The binder, an antibody Fv, covers a surface of a phage-related protein from Bartonella where a polar loop runs between helices and strands.

Target sequence: MKADMDKIIREEARLIILKGLACERSETLSSAMIERLLYSYGIRRDGDFVRNELAWMEDQGAVTLKCMGSVLIAALTERGARHLDRSFSIEGIKRPKRSSIKDEVKDAQGRSWTVNSD

Starting binder: VH: EVKLLESGGGLVKPGGSLKLSCTASGISVSVAWMSWVRQIPEKRLEWVASISYEGNLYYPDSVAGRFTISRDNVRNILYLQMSSLRSEDTALYYCARGGGLDYWGQGTLVTVSS VL: DIVMTQAAFSNPVTLGTSASISCRSTKSLLNSNGLTSLYWYLQKPGQSPQLLIYQGPFRASGVPNRFSSSGSGTDFTLRISRVEAEDVGVYYCAQLSQSSSTFGGGTKLEIK

This is the structural model for those sequences.
């Protein structure tokens, strides 16, 4: 029961990390920013948890990592991006929900624009 | 791996319209930051449009209201709809992939001339 | 509204020696990640631009370590040790922010 919940939390955290990376212009986040991101989603885990999840995700090719002092810098890969659009599935990362047709999209500051498809 | 191929350039009169396409392979346009960047030969690069992962659209003042970036996630194609074209829009138009503009197509030439 | 400024030409260099290309921004490029949103591109004659340096000091995949970037806040330098003939072209610095992207005017590297 508790082991199953840990698996669910890890799979959810991995998806949140991929989405957070994709939302950034740079497609990168520091491990410190990822910790804050996960906290905002109710995943209240420490920096060791974040580093372990990032290492696992790098092993799967979902991200690349560089060290900068005591923090890791995670960058989204093509493989991680394909998991997000459901054209590829990485075992151990929660599958994203199917997107509906979007008539309105928001930036990181909550500003909205209408996307006109032709 | 990643390939970007622009098309749809050509000769158009001032005030006219043109729609550029960028066919992507090796990457999905739906989850990458995608951009259009133009260049007058031997002159500087000028960014003209971006679409974010979330679908937010960004333009500089020089083209705002005249150009529209969009994407077809099923066909994996990025578009640039250009209208009210002016002579200063004459340039080679590149499609570029990712937040760091890691990959660039070869460009498609747009000439605005009477 | 960030302006990126470069000189149009570098001093001509002899093959095998070092070159430096300067870039200046009107605002700090330090972002909330603690990284600098500075990018360098090379456009070789007849080719599309190619990414050399991203997010401050990081070399893009396949870029040799003789390319390096340094600097602070608003002043940046691309250094090329042991310049080779294939390094000829125009070098662009850029800032890529959430809502805008701006390129420097480009610096042409010339060989003596």
């Amino acid at each position: 029961m508790k082991a199953d919940m840990d698996k669910i939390i890890r799979e959810e955290a991995r998806l949140i990390i991929l989405k957070g990376l994709a939302c950034e212009r740079s497609e990168t986040l520091s491990s410190a920013m990822i910790e804050r991101l996960l906290y905002s989603y109710g995943i209240r885990r420490d920096g060791d948890f974040v580093r372990n999840e990032l290492a696992w995700m790098e092993d799967q090719g979902a991200v690349t990592l560089k060290c900068m002092g005591s923090v890791l810098i995670a960058a989204l890969t093509e493989r991680g991006a394909r998991h997000l659009d459901r054209s590829f599935s990485i075992e151990g990362i929660k599958r994203p929900k199917r997107s509906s047709i979007k008539d309105e999209v928001k930036d990181a500051q909550g500003r909205s624009w209408t996307v006109n498809s032709d | 791996e990643v390939k970007l191929l622009e098309s749809g350039g050509g000769l158009v009169k001032p005030g006219g319209s043109l729609k550029l396409s960028c066919t992507a392979s090796g990457i999905s346009v739906s989850v990458a930051w995608m951009s259009w960047v133009r260049q007058i030969p031997e002159k500087r690069l000028e960014w003209v449009a971006s679409i974010s992962y979330e679908g937010n659209l960004y333009y500089p003042d020089s083209v705002a209201g005249r150009f529209t970036i969009s994407r077809d996630n099923v066909r994996n194609i990025l578009y640039l709809q250009m209208s009210s074209l002016r002579s200063e829009d004459t340039a080679l138009y590149y499609c570029a992939r990712g937040g760091g503009l890691d990959y660039w197509g070869q460009g498609t030439l747009v000439t605005v001339s009477s | 509204d960030i302006v990126m400024t470069q000189a149009a030409f570098s001093n001509p260099v002899t093959l095998g020696t070092s070159a430096s290309i300067s870039c200046r921004s009107t605002k700090s490029l330090l972002n909330s990640n603690g990284l600098t949103s500075l990018y360098w591109y090379l456009q070789k004659p007849g080719q599309s631009p190619q990414l050399l340096i991203y997010q401050g000091p990081f070399r893009a995949s396949g870029v040799p370590n003789r390319f390096s970037s340094s600097g602070s806040g608003t002043d940046f330098t691309l250094r090329i040790s042991r310049v080779e003939a294939e390094d000829v072209g125009v070098y662009y610095c850029a800032q890529l922010s959430q809502s805008s992207s701006t390129f420097g005017g480009g610096t042409k590297l010339e060989i003596k």

Residues are numbered sequentially along each chain, not by an antibody convention; binder residues are labeled heavy or light, and the rest belong to the target. At the start, heavy W33, heavy G99 and CDR-L3 hydrogen bond around the E24–E27 loop. CDR-H1 lies along the E78–D85 helix, and heavy R97 forms a salt bridge with E78. Light L35 and light F58 rest on the strands bearing K66, M68 and I73.

All structures and outcomes here come from prediction rather than experiment. Each variant is compared with the parent sequence, the best design up to that point.

## Variant 1

With heavy G100->P, computed binding goes up. This CDR-H3 glycine has no stable contact, and the proline only grazes S26 and E27. The pose shifts: heavy E54 reaches W113, and light N33 trades its contacts with T28, L29 and S30 for packing against M33. Proline restricts the backbone, so the benefit may come from loop shape. The variant becomes the parent sequence.

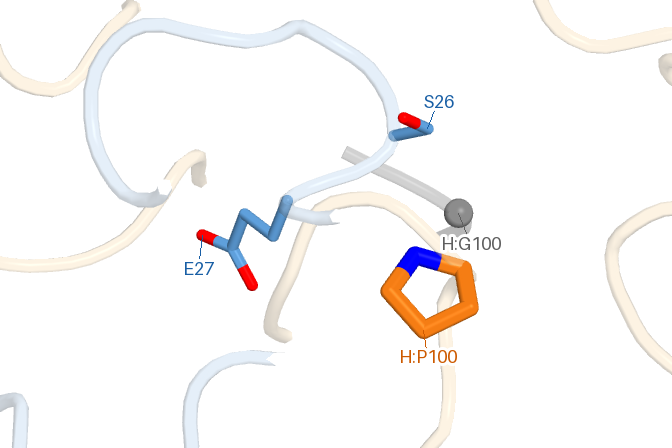
Heavy G100->P beside S26 and E27, with the old side chain gray, the new one orange and target residues blue. In every panel, a dashed line is a polar contact in that particular model; the text counts only contacts that most of the models share.

## Variant 2

Together, heavy G26->R and light L35->F are computed to be unfavorable. In CDR-H1, the glycine's backbone hydrogen bond to R82 gives way to glancing arginine contacts with E78 and R82. In CDR-L1, phenylalanine keeps I73 but leaves M68 for L29 and S30. Heavy S28 also loses its bond to D85, and heavy W33 loses E27. Either mutation could be responsible, and neither is kept.

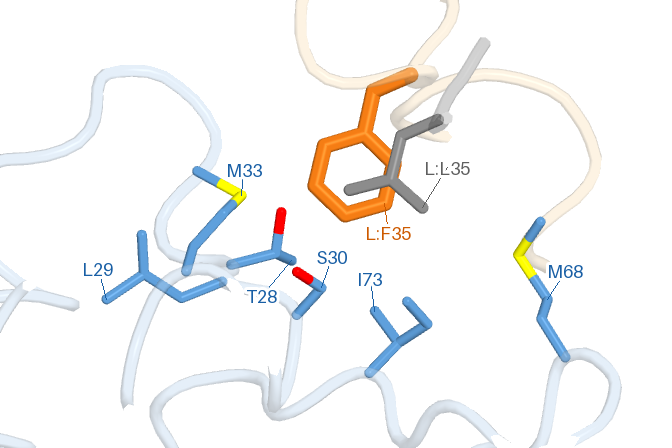
Light L35->F with L29, S30, M68 and I73.

## Variant 3

The modelled interface deteriorates with light F58->M. Methionine at this CDR-L2 position still lies against K66 and I73, and light R59 even gains a backbone hydrogen bond to K66. The contacts alone do not explain the decline, though a flat, rigid ring may cover these strands better than a flexible chain.

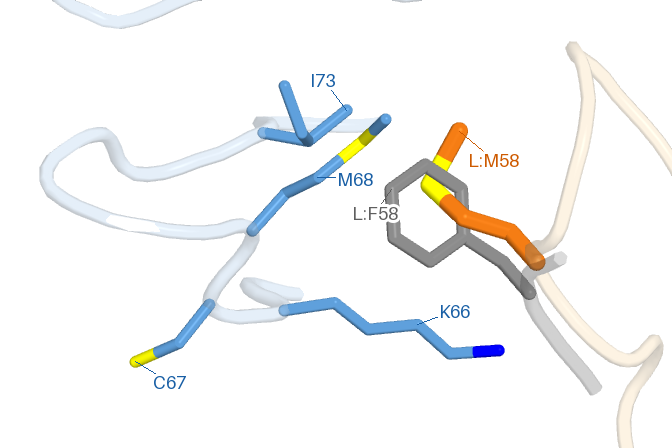
Light F58->M with K66 and I73.

## Variant 4

A binder carrying heavy S28->Y and light S97->Y is much less likely to bind, by the model. The CDR-H1 serine hydrogen bonds to D85, whereas tyrosine rests against S87 instead. Light position 97, in CDR-L3, only brushes R25 either way, and heavy E54 loses its packing on W113. The added bulk may fit poorly at either site.

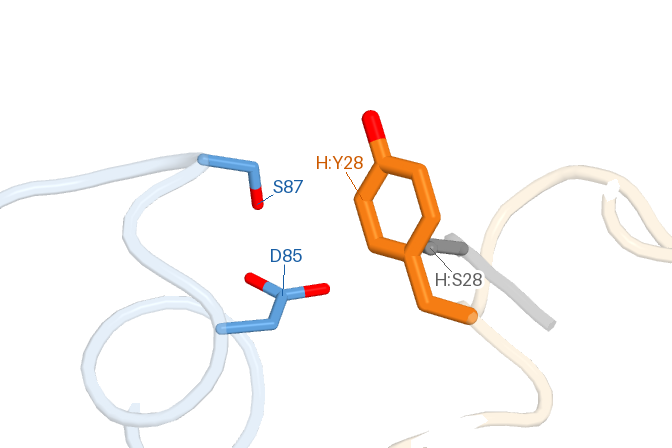
Heavy S28->Y with D85 and S87.

## Variant 5

Light L96->E lowers computed binding. An acid in CDR-L3 could in principle pair with R25, but the glutamate, like the leucine, makes only slight contact and forms no salt bridge. The pose shifts, giving R25 hydrogen bonds from heavy S50 and light S97 but parting heavy W33 from E27 and heavy Y53 from L84. An unpaired charge here may be costly.

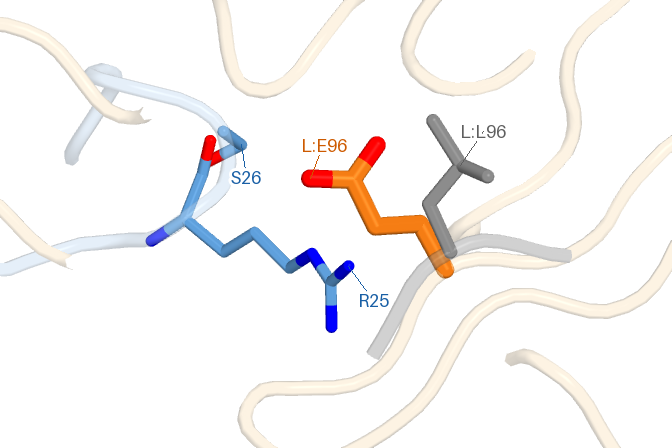
Light L96->E with R25 and S26, the old binder laid onto the new pose.

## Variant 6

The combination of heavy V31->L, heavy E54->Q and light S97->N is computed to be unfavorable. In CDR-H1, valine contacts A81, L84 and D85, while leucine retains only D85. In CDR-H2, glutamine keeps C23 but loses the glutamate's packing and hydrogen bond with W113. Light N97 remains at the fringe of R25. Contact thins elsewhere too, including the bond from light Q55 to T28, and no single mutation can be blamed.

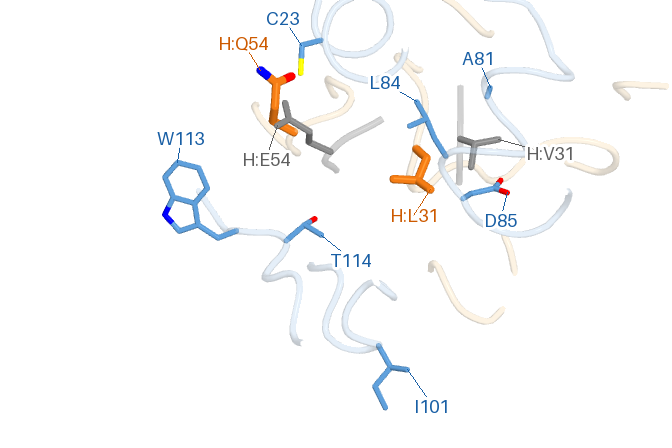
Heavy E54->Q and heavy V31->L with C23, A81, L84, D85 and W113.

## Variant 7

Heavy S52->G leaves computed binding essentially unchanged. Neither residue at this CDR-H2 position makes lasting contact with the target, although neighboring heavy Y53 slips off L84. The serine side chain appears to contribute little, and the parent sequence stays as it is.

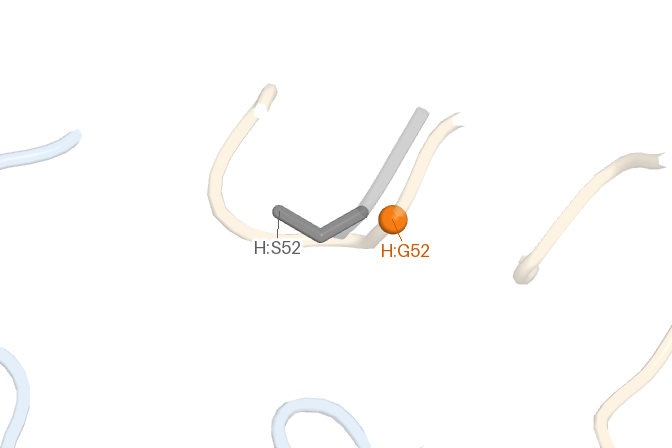
Heavy S52->G, with no target residue close enough to be drawn.

## Variant 8

Computed binding goes down sharply with heavy S30->H and light S101->R. The CDR-H1 histidine meets I101, where serine only skimmed D85. The CDR-L3 arginine packs against R25 and bonds to its backbone, but brings positive charges close together. Backbone hydrogen bonds from heavy G26 to R82 and heavy G99 to R25 disappear. Repulsion is a plausible cause, though the histidine may share responsibility.

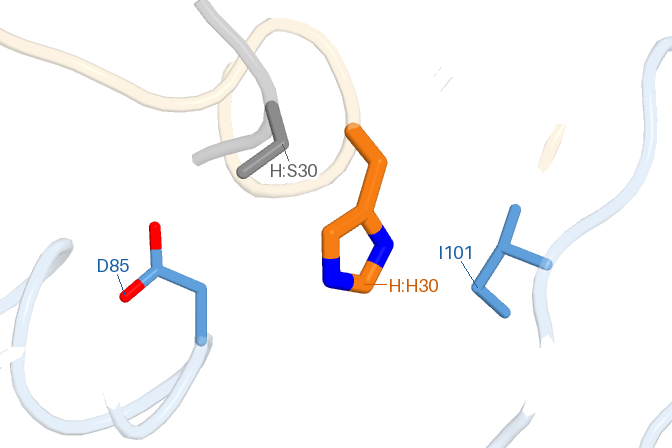
Heavy S30->H with D85 and I101.

## Variant 9

Light Y54->R is computed to be strongly unfavorable. The framework tyrosine lies against K66, and with arginine the antibody adopts a different pose, in which the new residue contacts A55 and W56 and forms a salt bridge with D59. A positive charge probably suits K66 poorly, and the new ion pair does not appear to compensate.

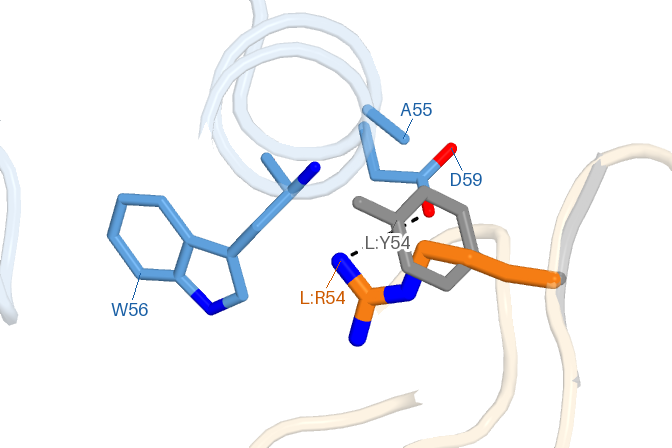
Light Y54->R with A55, W56 and D59, the old binder laid onto the new pose.

## Variant 10

With light F58->R, the modelled interface deteriorates markedly. Firm packing on K66 and I73 dwindles to marginal contact, and as the pose shifts, heavy W33 loses E27 and heavy E54 loses W113. Removing the ring probably costs nonpolar contact, and a positive charge near K66 may add to the penalty.

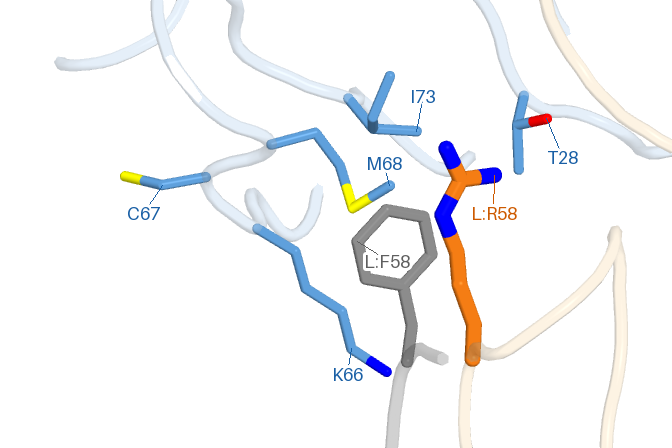
Light F58->R with K66, M68 and I73.

## Variant 11

Heavy G99->K makes the antibody far less likely to bind, by the model. In the parent sequence, this CDR-H3 glycine hydrogen bonds through its backbone to R25 and E27. The variant cannot be placed reliably, so its contacts are unknown. So close an approach may leave no room for a long, positive side chain.

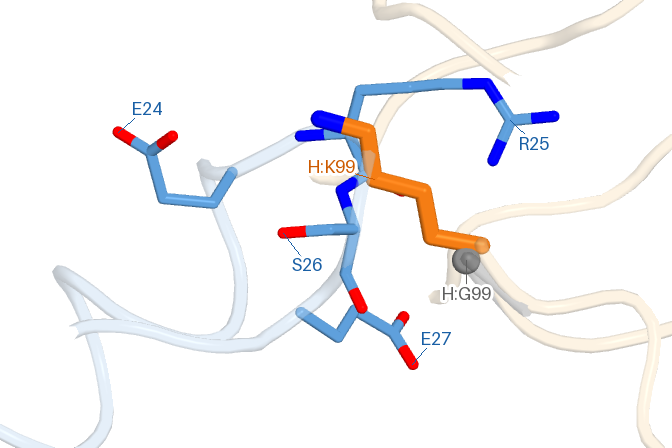
Heavy G99->K with E24 through E27, the variant laid onto the earlier design's pose.

## Variant 12

Pairing light Q55->Y with light F58->L brings a large fall in computed binding. Tyrosine packs against S26 and T28 but lacks the glutamine's hydrogen bonds to them. Leucine keeps contact with K66 and I73, as methionine did. New bonds elsewhere to K66 and R25 accompany the loss of heavy E54 packing on W113. Both CDR-L2 mutations could contribute.

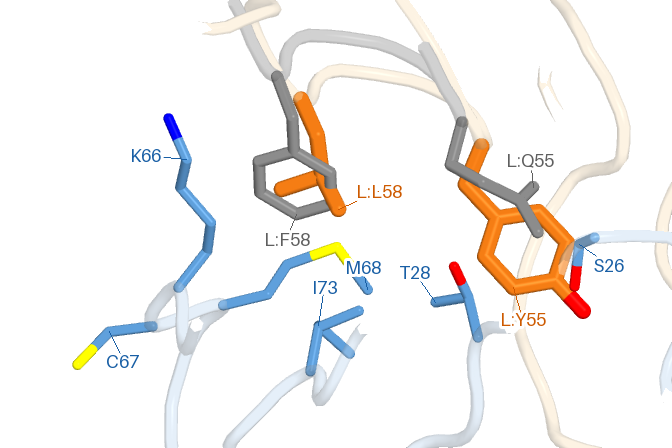
Light F58->L and light Q55->Y with S26, T28, K66 and I73.

## Variant 13

Light F58->N is computed to be highly unfavorable. The small polar residue loses I73 and scarcely reaches K66. In the shifted pose, light S97, Q98 and S101 gain hydrogen bonds to R25, while heavy E54 leaves W113. Every replacement of light F58 so far fares worse, which suggests that the aromatic ring itself matters.

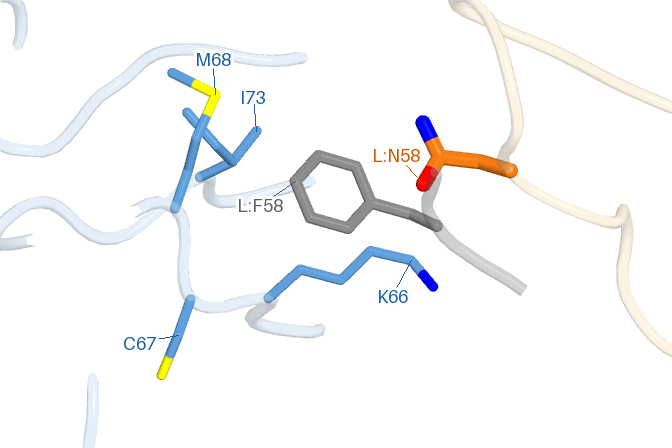
Light F58->N with K66 and I73.

## Variant 14

Computed binding goes down with light G34->D and light L35->Y, both in CDR-L1. Aspartate, like glycine, just grazes M68. Tyrosine preserves packing on M68 and I73 and adds hydrogen bonds to S26 and T28, although heavy E54 loses its packing on W113. The local contacts do not account for the result; extra bulk or the loss of a flexible glycine might.

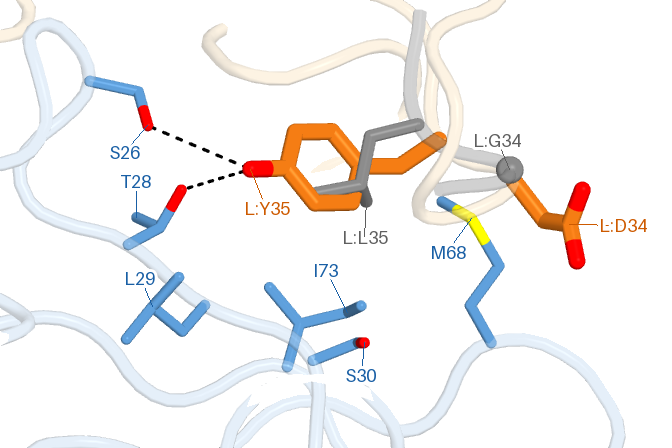
Light L35->Y and light G34->D with S26, T28, M68 and I73.

## Variant 15

The modelled interface improves with heavy E54->Q, light S97->N and light S99->T. Glutamine gives up the hydrogen bond to W113 but here stays packed against both C23 and W113. In CDR-L3, light N97 only brushes R25, and light T99 makes no stable contact. Heavy G98 gains a backbone bond to R25, while heavy Y53 loses L84. The first two mutations also appear in variant 6, so their company evidently matters. All three enter the parent sequence.

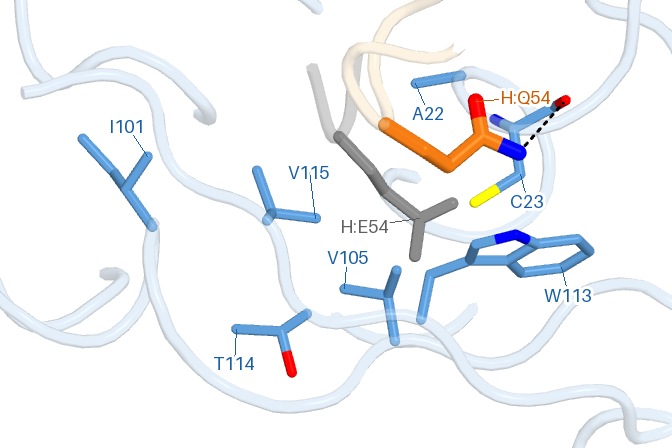
Heavy E54->Q with C23 and W113.

## Variant 16

Heavy V31->L with heavy D102->P is computed to be favorable. Leucine exchanges A81 and L84 for S117 while keeping D85. Heavy position 102, in CDR-H3, makes no lasting contact before or after, but heavy V2 and heavy Y103 now pack against E78. Hydrogen bonds from heavy S28 to D85, heavy W33 to E27 and heavy G98 to R25 are lost. Proline may reshape the loop or remove a charge that repels E78, though its effect cannot be separated from the leucine's. Both mutations are carried forward.

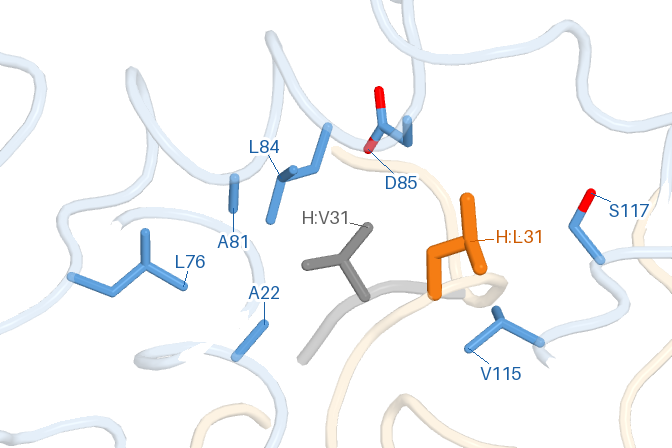
Heavy V31->L with A81, L84, D85 and S117.

## Variant 17

Computed binding is about the same with heavy Y53->F and light S101->L. The CDR-H2 ring stays on A22 and C23 and trades V115 for L84, suggesting that its hydroxyl is dispensable. Leucine loses the serine's slight contact with R25. Elsewhere, heavy S50 gains a hydrogen bond to R25 as heavy G99 loses one. Neither mutation is adopted.

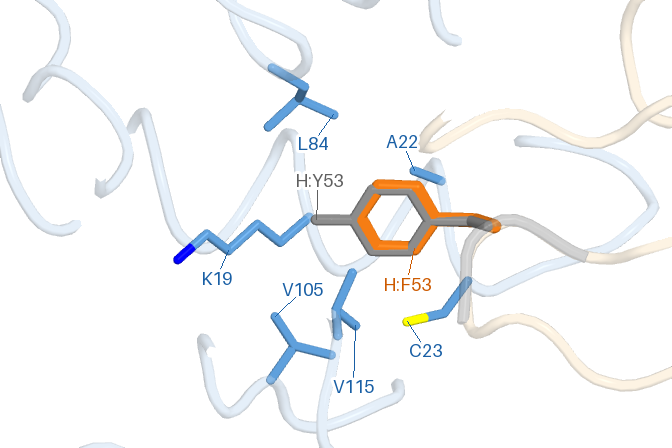
Heavy Y53->F with A22, C23, L84 and V115.

## The resulting design

Variant 16 is the best design overall, with a confidently modelled interface and predicted binding far above that of the start. It carries heavy V31->L, E54->Q, G100->P and D102->P, and light S97->N and S99->T.

Final binder: VH: EVKLLESGGGLVKPGGSLKLSCTASGISVSLAWMSWVRQIPEKRLEWVASISYQGNLYYPDSVAGRFTISRDNVRNILYLQMSSLRSEDTALYYCARGGPLPYWGQGTLVTVSS VL: DIVMTQAAFSNPVTLGTSASISCRSTKSLLNSNGLTSLYWYLQKPGQSPQLLIYQGPFRASGVPNRFSSSGSGTDFTLRISRVEAEDVGVYYCAQLNQTSSTFGGGTKLEIK

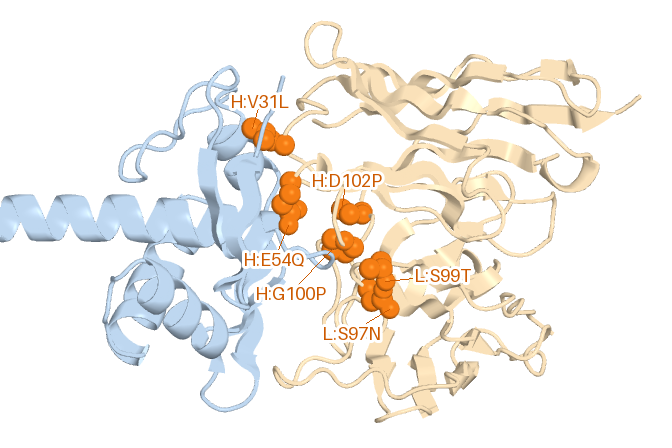
The final complex, with the target pale blue, the binder pale orange and side chains that differ from the start as orange spheres.

The predictions favor a close fit to the E24–E27 loop, with glycine at heavy 99, proline at heavy 100 and an uncharged residue at light 96. Near K66 and I73, they favor phenylalanine at light 58 and tyrosine over arginine at light 54.

Other contacts persist in the best model but are not tested singly. Heavy W33 lies against the loop, light Q55 hydrogen bonds to S26, light L35 covers M68 and I73, and an aromatic residue at heavy 53 meets A22 and C23. On the helix, heavy R97 pairs with E78 and the heavy G26 backbone bonds to R82. Heavy L31, Q54 and P102 and light N97 and T99 are supported only in combination.

The predictions disfavor new positive charges near R25 or K66 and replacement of the light F58 ring. Variants with larger residues at heavy 26, heavy 28 or light 35 also fare worse, though always alongside another mutation. Extra hydrogen bonds alone are a poor guide, since several variants gain them while computed binding falls.